# Minibinder design against a 2'-5' RNA ligase family protein

The target is a 2'-5' RNA ligase family protein from Nocardioides mangrovicus.

Target sequence: MAAPAPREVAVSAAFRAGQTGLIAPVPAAEAAVGDQRAAHDSSTQLGVPAHVTVLFPFLELAEVDDQVLDELARLVRGHGRFEVAFRAAGRFPGVLWLDPDPDVPFRALTGEVAHRWPQCPPYEGVYDDVVPHLTVAEGDDEVLDAAERVVLPRLPVVTSIAEVRLIGFDGGQWETVARFDLA

Starting binder sequence: MTIEELAELAVRDPEEAREQLVEMLRDGELSREDFAELYEAFERLAKEAGDSDPELKEELEQIREIMRIFAYR

This is the structural model for those sequences.
């Protein structure tokens, strides 16, 4: 067996088996971003579809029992389905993403989950505020510039957000644990 | 550990700097500003290492990849 690739080392540093997360899938974005995500986005390579993260990390998988699932279902159903448009790109260091407009409904979902489970602060407490985003590519500026040139002409993506999904990492891939419908 | 101390450590002992960085990321110890400053510092250090210290350049680029994957998961 060959030595682990640099990406595998980075993935092992960033994710551990038994971690979970809450995402809002955006399947309508796949036509615009799917090729760039497949080539340049670690989450896609680990099985996560195009999405806006609601909260990561969430509880450990072993802590997710029927009561947690029922509470999540009730919480998510308290939020109505909403339309979102992705019209513009933004950047974090080394990351190109699409800006959801409006982003307030995503912030509301994150805020309510984090309020109910204060042991799971957004971004593990690293950042003071939440910035909802749909990741397109990770890399050096040359990679991000090229990805942006490919994706911007394919915008806008306009769609309805209808579900939150609980995903779990098995050590190699993210898998769906549960799906929760918005109202 | 300050971001300046971590950047200095990365030149002397990139493996230890990587371990400290991962711990800081897991523990929520970096603000957005500190993260961005550190990411830029590693970029500069990798350029300065260049062809004259290719092993250090490679180690710094691996650290930057960890940062990209970790920060906005």

All structures and binding effects described here are computed, and none has been tested by experiment.

## Helices 3 and 4 at the target's F92 and P93

The first mutant carries A36F in the binder's helix 3, where alanine only grazes the target's P93. Predicted binding is reduced relative to the starting design. The phenylalanine rests on P93, but binder R32 loses its hydrogen bond to the backbone of target D129, suggesting that the ring displaces its neighbors.

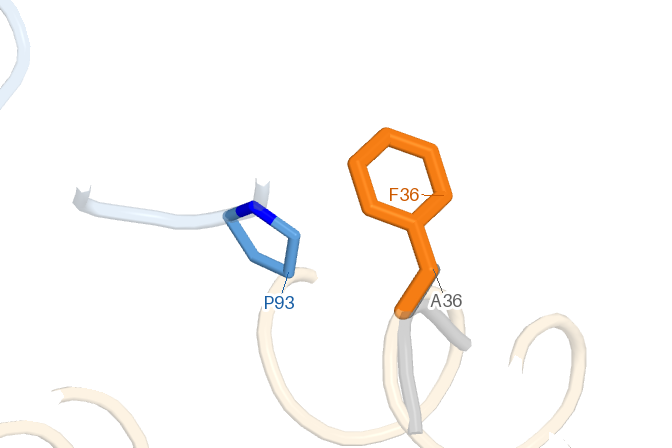
A36F beside target P93, with the old side chain in gray, the new one in orange and target residues in blue. Throughout, dashed lines are the polar contacts of just the one model drawn; the text counts only contacts that most of the models share.

Y72G removes a helix 4 tyrosine that lies against the target's F92 and P93. Predicted binding is greatly improved, and this becomes the best design so far. The glycine backbone hydrogen-bonds to target T135, while binder R32 reaches target F92 and V131, and binder R26 bonds to the backbone of target S12. The tyrosine probably kept the helix from seating closely.

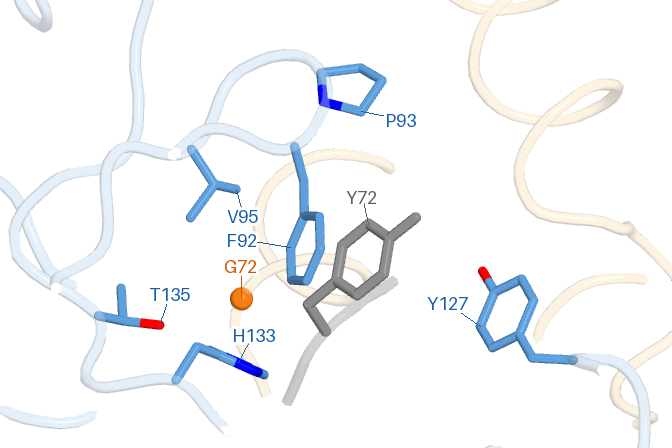
Y72G with target F92, P93, H133 and T135.

In helix 3, R32Y replaces an arginine lying along the target's F92, Y127 and V131. Predicted binding is essentially unchanged, so arginine stays. Tyrosine keeps F92 and Y127 and trades V131 for P93. Either a long aliphatic stem or a ring seems able to cover this patch.

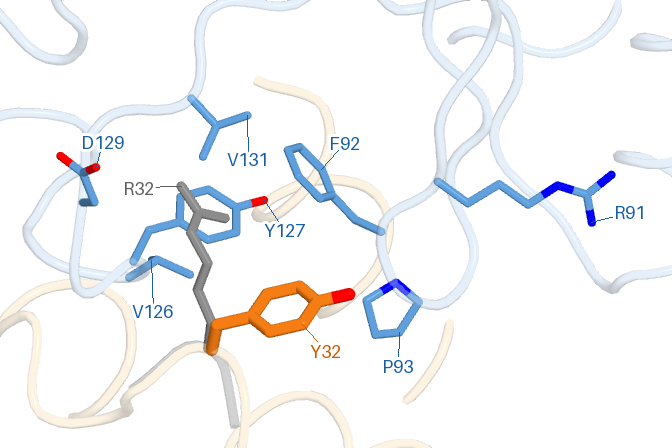
R32Y with target F92, P93, Y127 and V131.

## The target's N-terminal helix and the surfaces around it

F70L changes a helix 4 ring that covers the target's A13 and A14. The result is reduced predicted binding. Leucine scarcely reaches A14, and binder V22 and R26 both lose their hold on A13. The broad ring likely fills the space over these small alanines and supports the neighboring contacts.

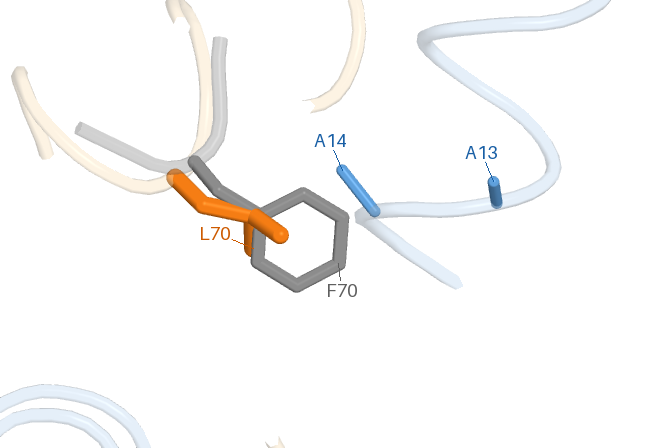
F70L with target A13 and A14.

F35M+A71S alters a helix 3 phenylalanine resting on target P93 and a helix 4 alanine at the edge of target F92, P93, V95 and H133. Predicted binding is sharply reduced. The model finds no reliable placement for the binder, so contacts cannot explain the loss or assign it to either mutation.

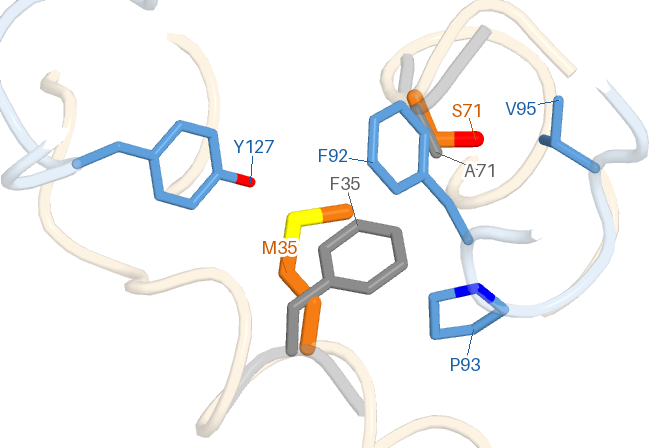
F35M+A71S laid onto the earlier design's pose, with target F92, P93, V95 and Y127.

Q62 in the binder's helix 4 touches target P6 and V9 and hydrogen-bonds to the P6 backbone. With Q62E, predicted binding is reduced. Glutamate retains only the V9 contact, plausibly because a carboxylate cannot donate a hydrogen bond to a backbone carbonyl as an amide can.

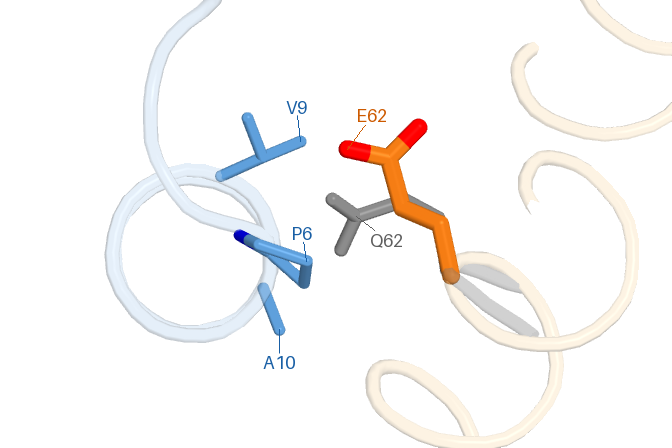
Q62E with target P6, V9 and A10.

V22A shortens a helix 2 valine that sits against target A13. This mutant shows reduced predicted binding. Alanine makes no lasting contact, and binder R26 loses its bond to the target's S12 backbone. In this pose, valine probably helps fill the gap between the two helices.

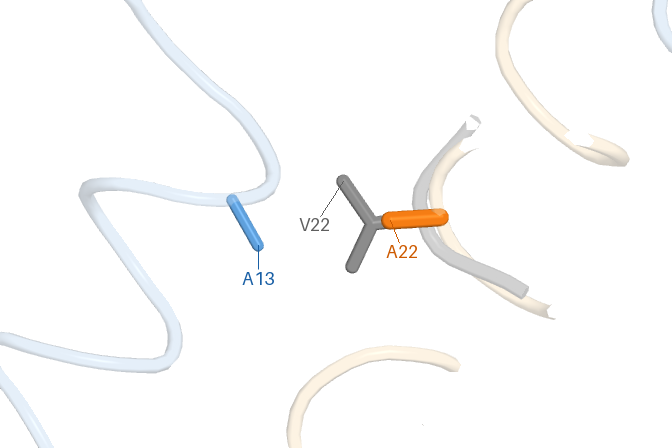
V22A with target A13.

R32Y+Y39D changes two helix 3 residues, the arginine on target F92, Y127 and V131 and the tyrosine on target P93 and G94. Predicted binding is reduced by a wide margin. Y32 sits as it did alone, while D39 keeps P93 but loses G94. Since R32Y alone is neutral, Y39D is the likely cause, as it puts a short, charged group where a ring covered a largely nonpolar loop.

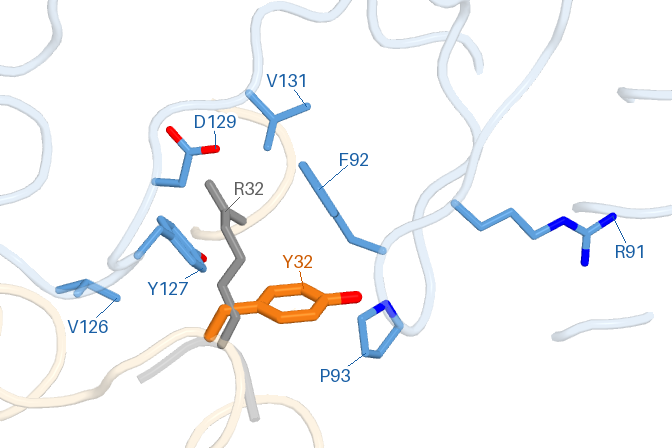
R32Y from R32Y+Y39D, with target F92, P93, Y127 and V131.

L30M alters a binder loop leucine that brushes target V126 and Y127. It leaves predicted binding about the same and is not kept. Methionine only skims V126, so this peripheral position seems to contribute little with either side chain.

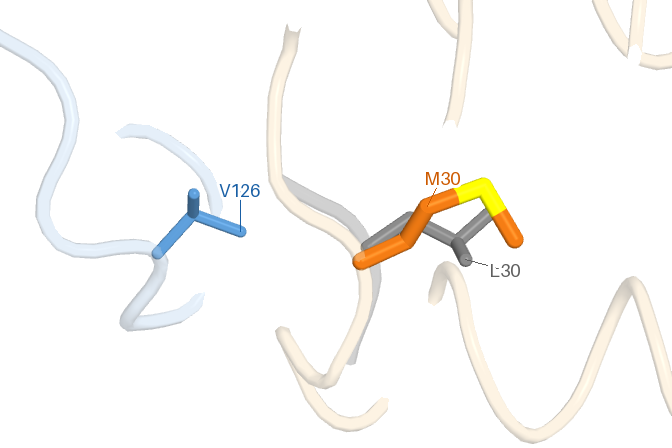
L30M with target V126.

Q62E+G72M replaces the glutamine on target P6 and V9 and the glycine whose backbone bonds to target T135. Here predicted binding is greatly reduced. E62 again keeps only V9, and M72 contacts target S42, S43 and V95 but loses the T135 bond. The loss exceeds that of Q62E alone, suggesting that methionine, like tyrosine, obstructs close approach at position 72.

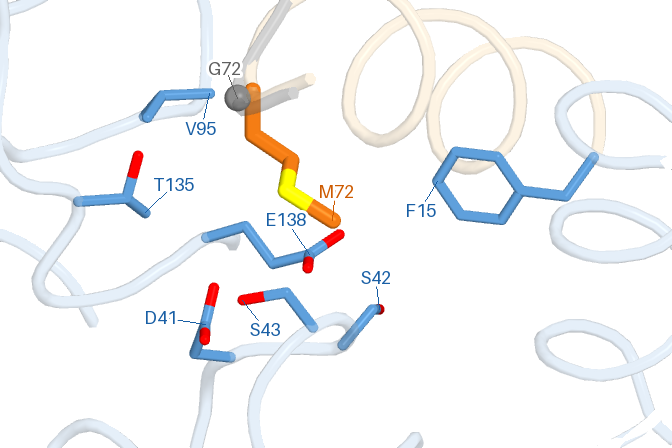
G72M from Q62E+G72M, with target S42, S43, V95 and T135.

R26L replaces a helix 2 arginine that hydrogen-bonds to the backbone of target S12 and A13, close to the like-charged target R16. Predicted binding is reduced. Leucine merely brushes target E124, and binder V22 leaves target A13. Arginine's bonds at the end of the target helix appear to outweigh any repulsion.

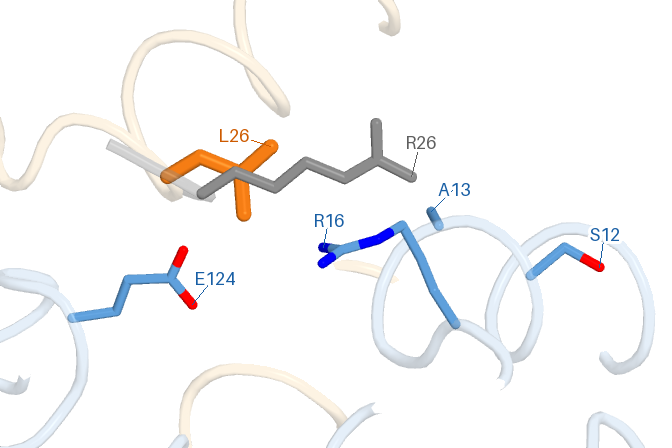
R26L with target S12, A13, R16 and E124.

## The pocket at the target's F15 and its flanks

F35L+R73W changes the phenylalanine on target P93 and the binder's last residue. That arginine touches target F15 and F56, forms a salt bridge with E124, and hydrogen-bonds with A14 and H133. Predicted binding is improved, making this the best design so far, with G72, L35 and W73 carried forward.

L35 has no consistent target contact. W73 nestles among target F15, T53, F56, I167 and W174, and its backbone bonds to T53 and H133. Binder R26 gains contacts with target A14, R16 and Q19. An indole suits such a hydrophobic pocket, but neither mutation is tried alone, so the credit belongs to the pair.

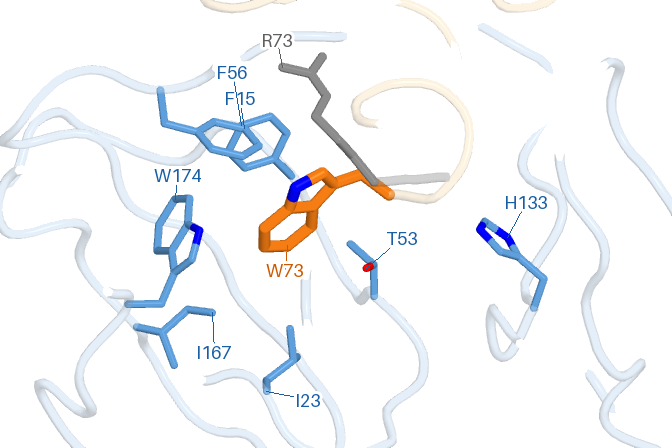
R73W from F35L+R73W, with target F15, T53, F56, I167 and W174.

I69F enlarges a helix 4 isoleucine surrounded by target A10, V11, A14, F15 and S42. A large reduction in predicted binding follows. The ring reaches target S43, L46 and E138 but leaves A10 and A14, and binder F70 loses target A14 and F15. Phenylalanine seems too bulky to preserve the surrounding fit.

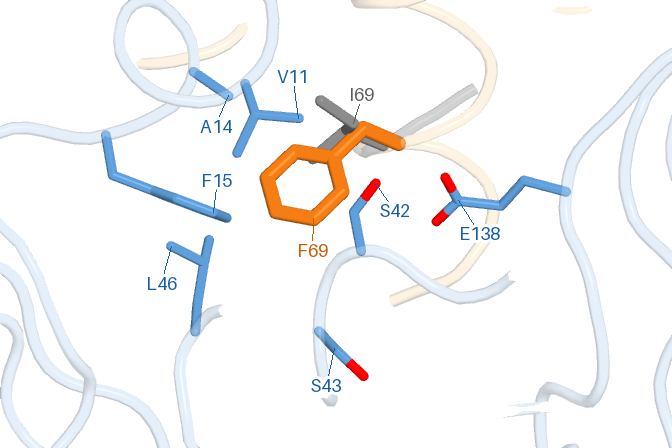
I69F with target V11, A14, F15, S42 and L46.

E23K+E58S replaces a helix 2 glutamate salt-bridged to target R16 and a helix 4 glutamate at the fringe of target P6. The pair gives reduced predicted binding. Neither new residue holds a contact, and binder R26 loses target R16 and Q19. Reversing the charge beside R16 is a plausible cause, though the mutations are not separated.

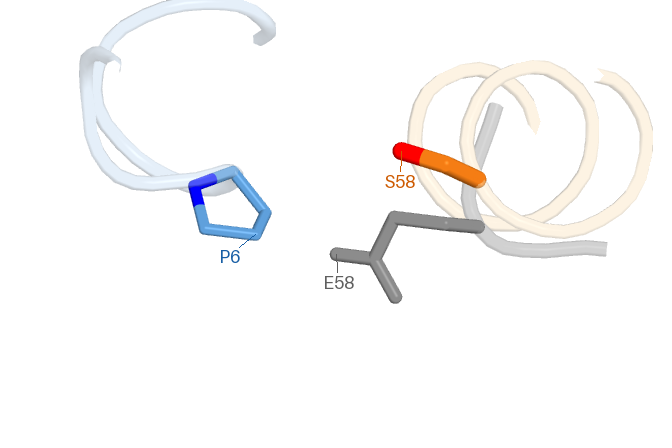
E58S from E23K+E58S, with target P6.

R26H+R68H exchanges two binder arginines. R26 bonds to target A13, A14 and Q19 and lies on F15 and R16, while R68 spans target G94, E138 and G139 and pairs with D140. Predicted binding is strongly reduced. H26 keeps only hydrogen bonds to A14 and Q19, and H68 keeps the packing without the salt bridge. Shorter and mostly neutral, histidine may fall short at either site or both.

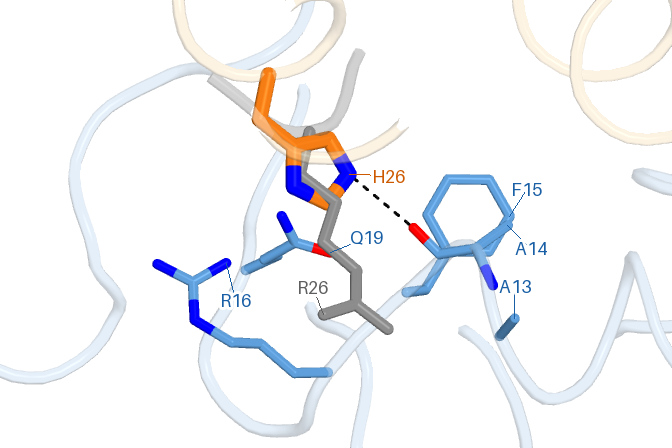
R26H from R26H+R68H, with target A13, A14, F15, R16 and Q19.

I69S+W73R changes the isoleucine among target A10, V11, A14, F15 and S42 and the tryptophan in the adjoining pocket. Predicted binding is much reduced. The binder shifts, with S69 hydrogen-bonding to target S42 and R73 retaining only target F15 and a backbone bond to T53. Lost hydrophobic burial is the likely reason, though each site's share is unknown.

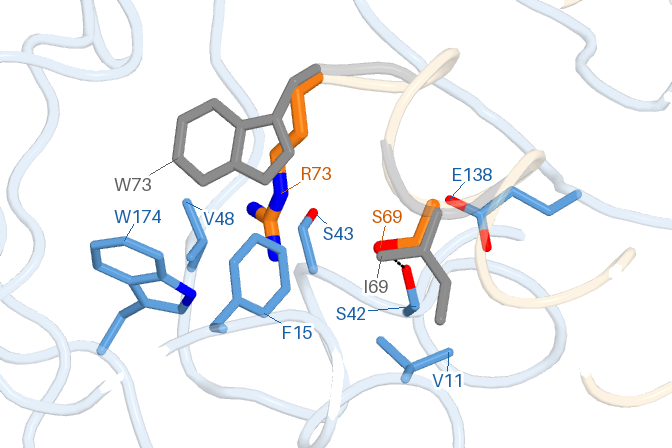
I69S+W73R with target V11, F15, S42 and W174.

A36R+Q62G replaces an alanine now resting on target P93 and the glutamine on target V9. For this mutant, predicted binding is reduced. R36 still touches P93, G62 has no stable contact, and binder R26 loses target Q19. Added bulk at 36 or the missing side chain at 62 could be responsible, and glycine may also loosen helix 4.

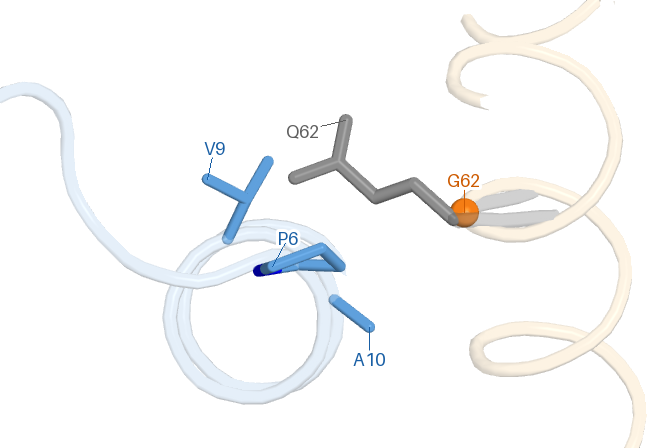
Q62G from A36R+Q62G, with target P6, V9 and A10.

A71F enlarges the helix 4 alanine that lightly touches target F92, V95 and H133. Predicted binding is reduced substantially. The ring settles on target P93, while binder A36 loses that contact and binder R26 loses target Q19. There is probably too little room for it without rearranging the interface.

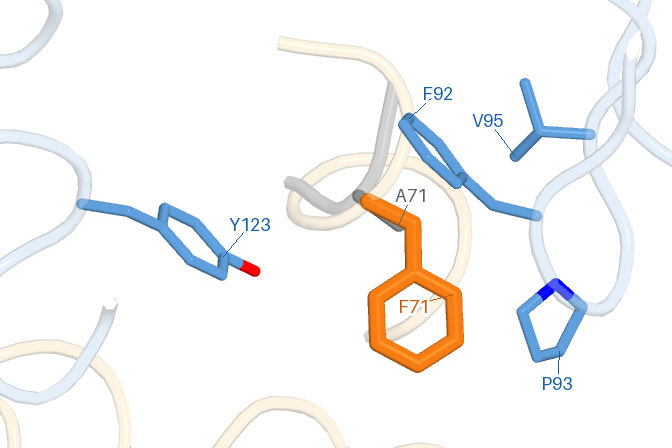
A71F with target F92, P93, V95 and Y123.

## What the target wants from a binder

The best design overall carries F35L+Y72G+R73W. Its predicted binding is greatly improved over the start, and its interface is modeled with confidence.

Final binder sequence: MTIEELAELAVRDPEEAREQLVEMLRDGELSREDLAELYEAFERLAKEAGDSDPELKEELEQIREIMRIFAGW

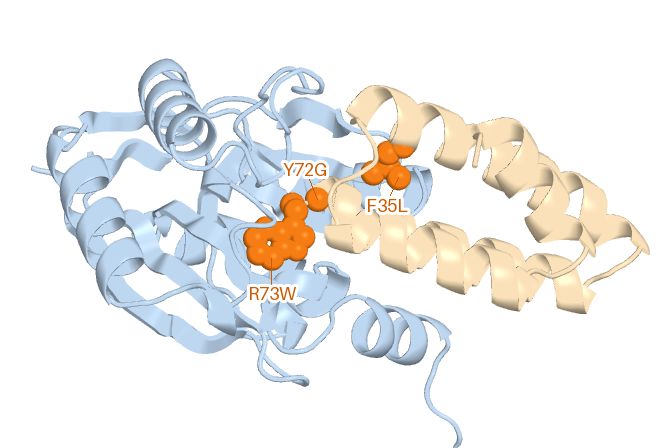
The final complex, with the target in pale blue, the binder in pale orange and side chains that differ from the start as orange spheres.

The predictions favor a close fit at the binder's C-terminus. Glycine at 72, the clearest single gain, brings the backbone against target H133 and T135. Tryptophan at 73 fills the pocket lined by target F15, F56, I167 and W174, although its benefit is seen only together with L35. Position 69 favors a medium-sized hydrophobe such as isoleucine, 70 an aromatic ring, and 71 a small alanine.

Around this core, the predictions favor binder R26 for hydrogen bonds to the target's A13 and A14 backbone, Y39 over target P93 and G94, and Q62 beside target V9. The salt bridges from binder E23 to target R16 and from binder R68 to target D140 look worth keeping, though both are changed only in double mutants. Binder positions 30 and 32 tolerate methionine and tyrosine, respectively.

The predictions argue against bulky side chains at binder positions 36, 71 and 72, a ring at 69, acidic residues at 39 and 62, and smaller side chains at 22, 26 and 70. On this target, a new contact is a poor trade when it unseats the contacts around it.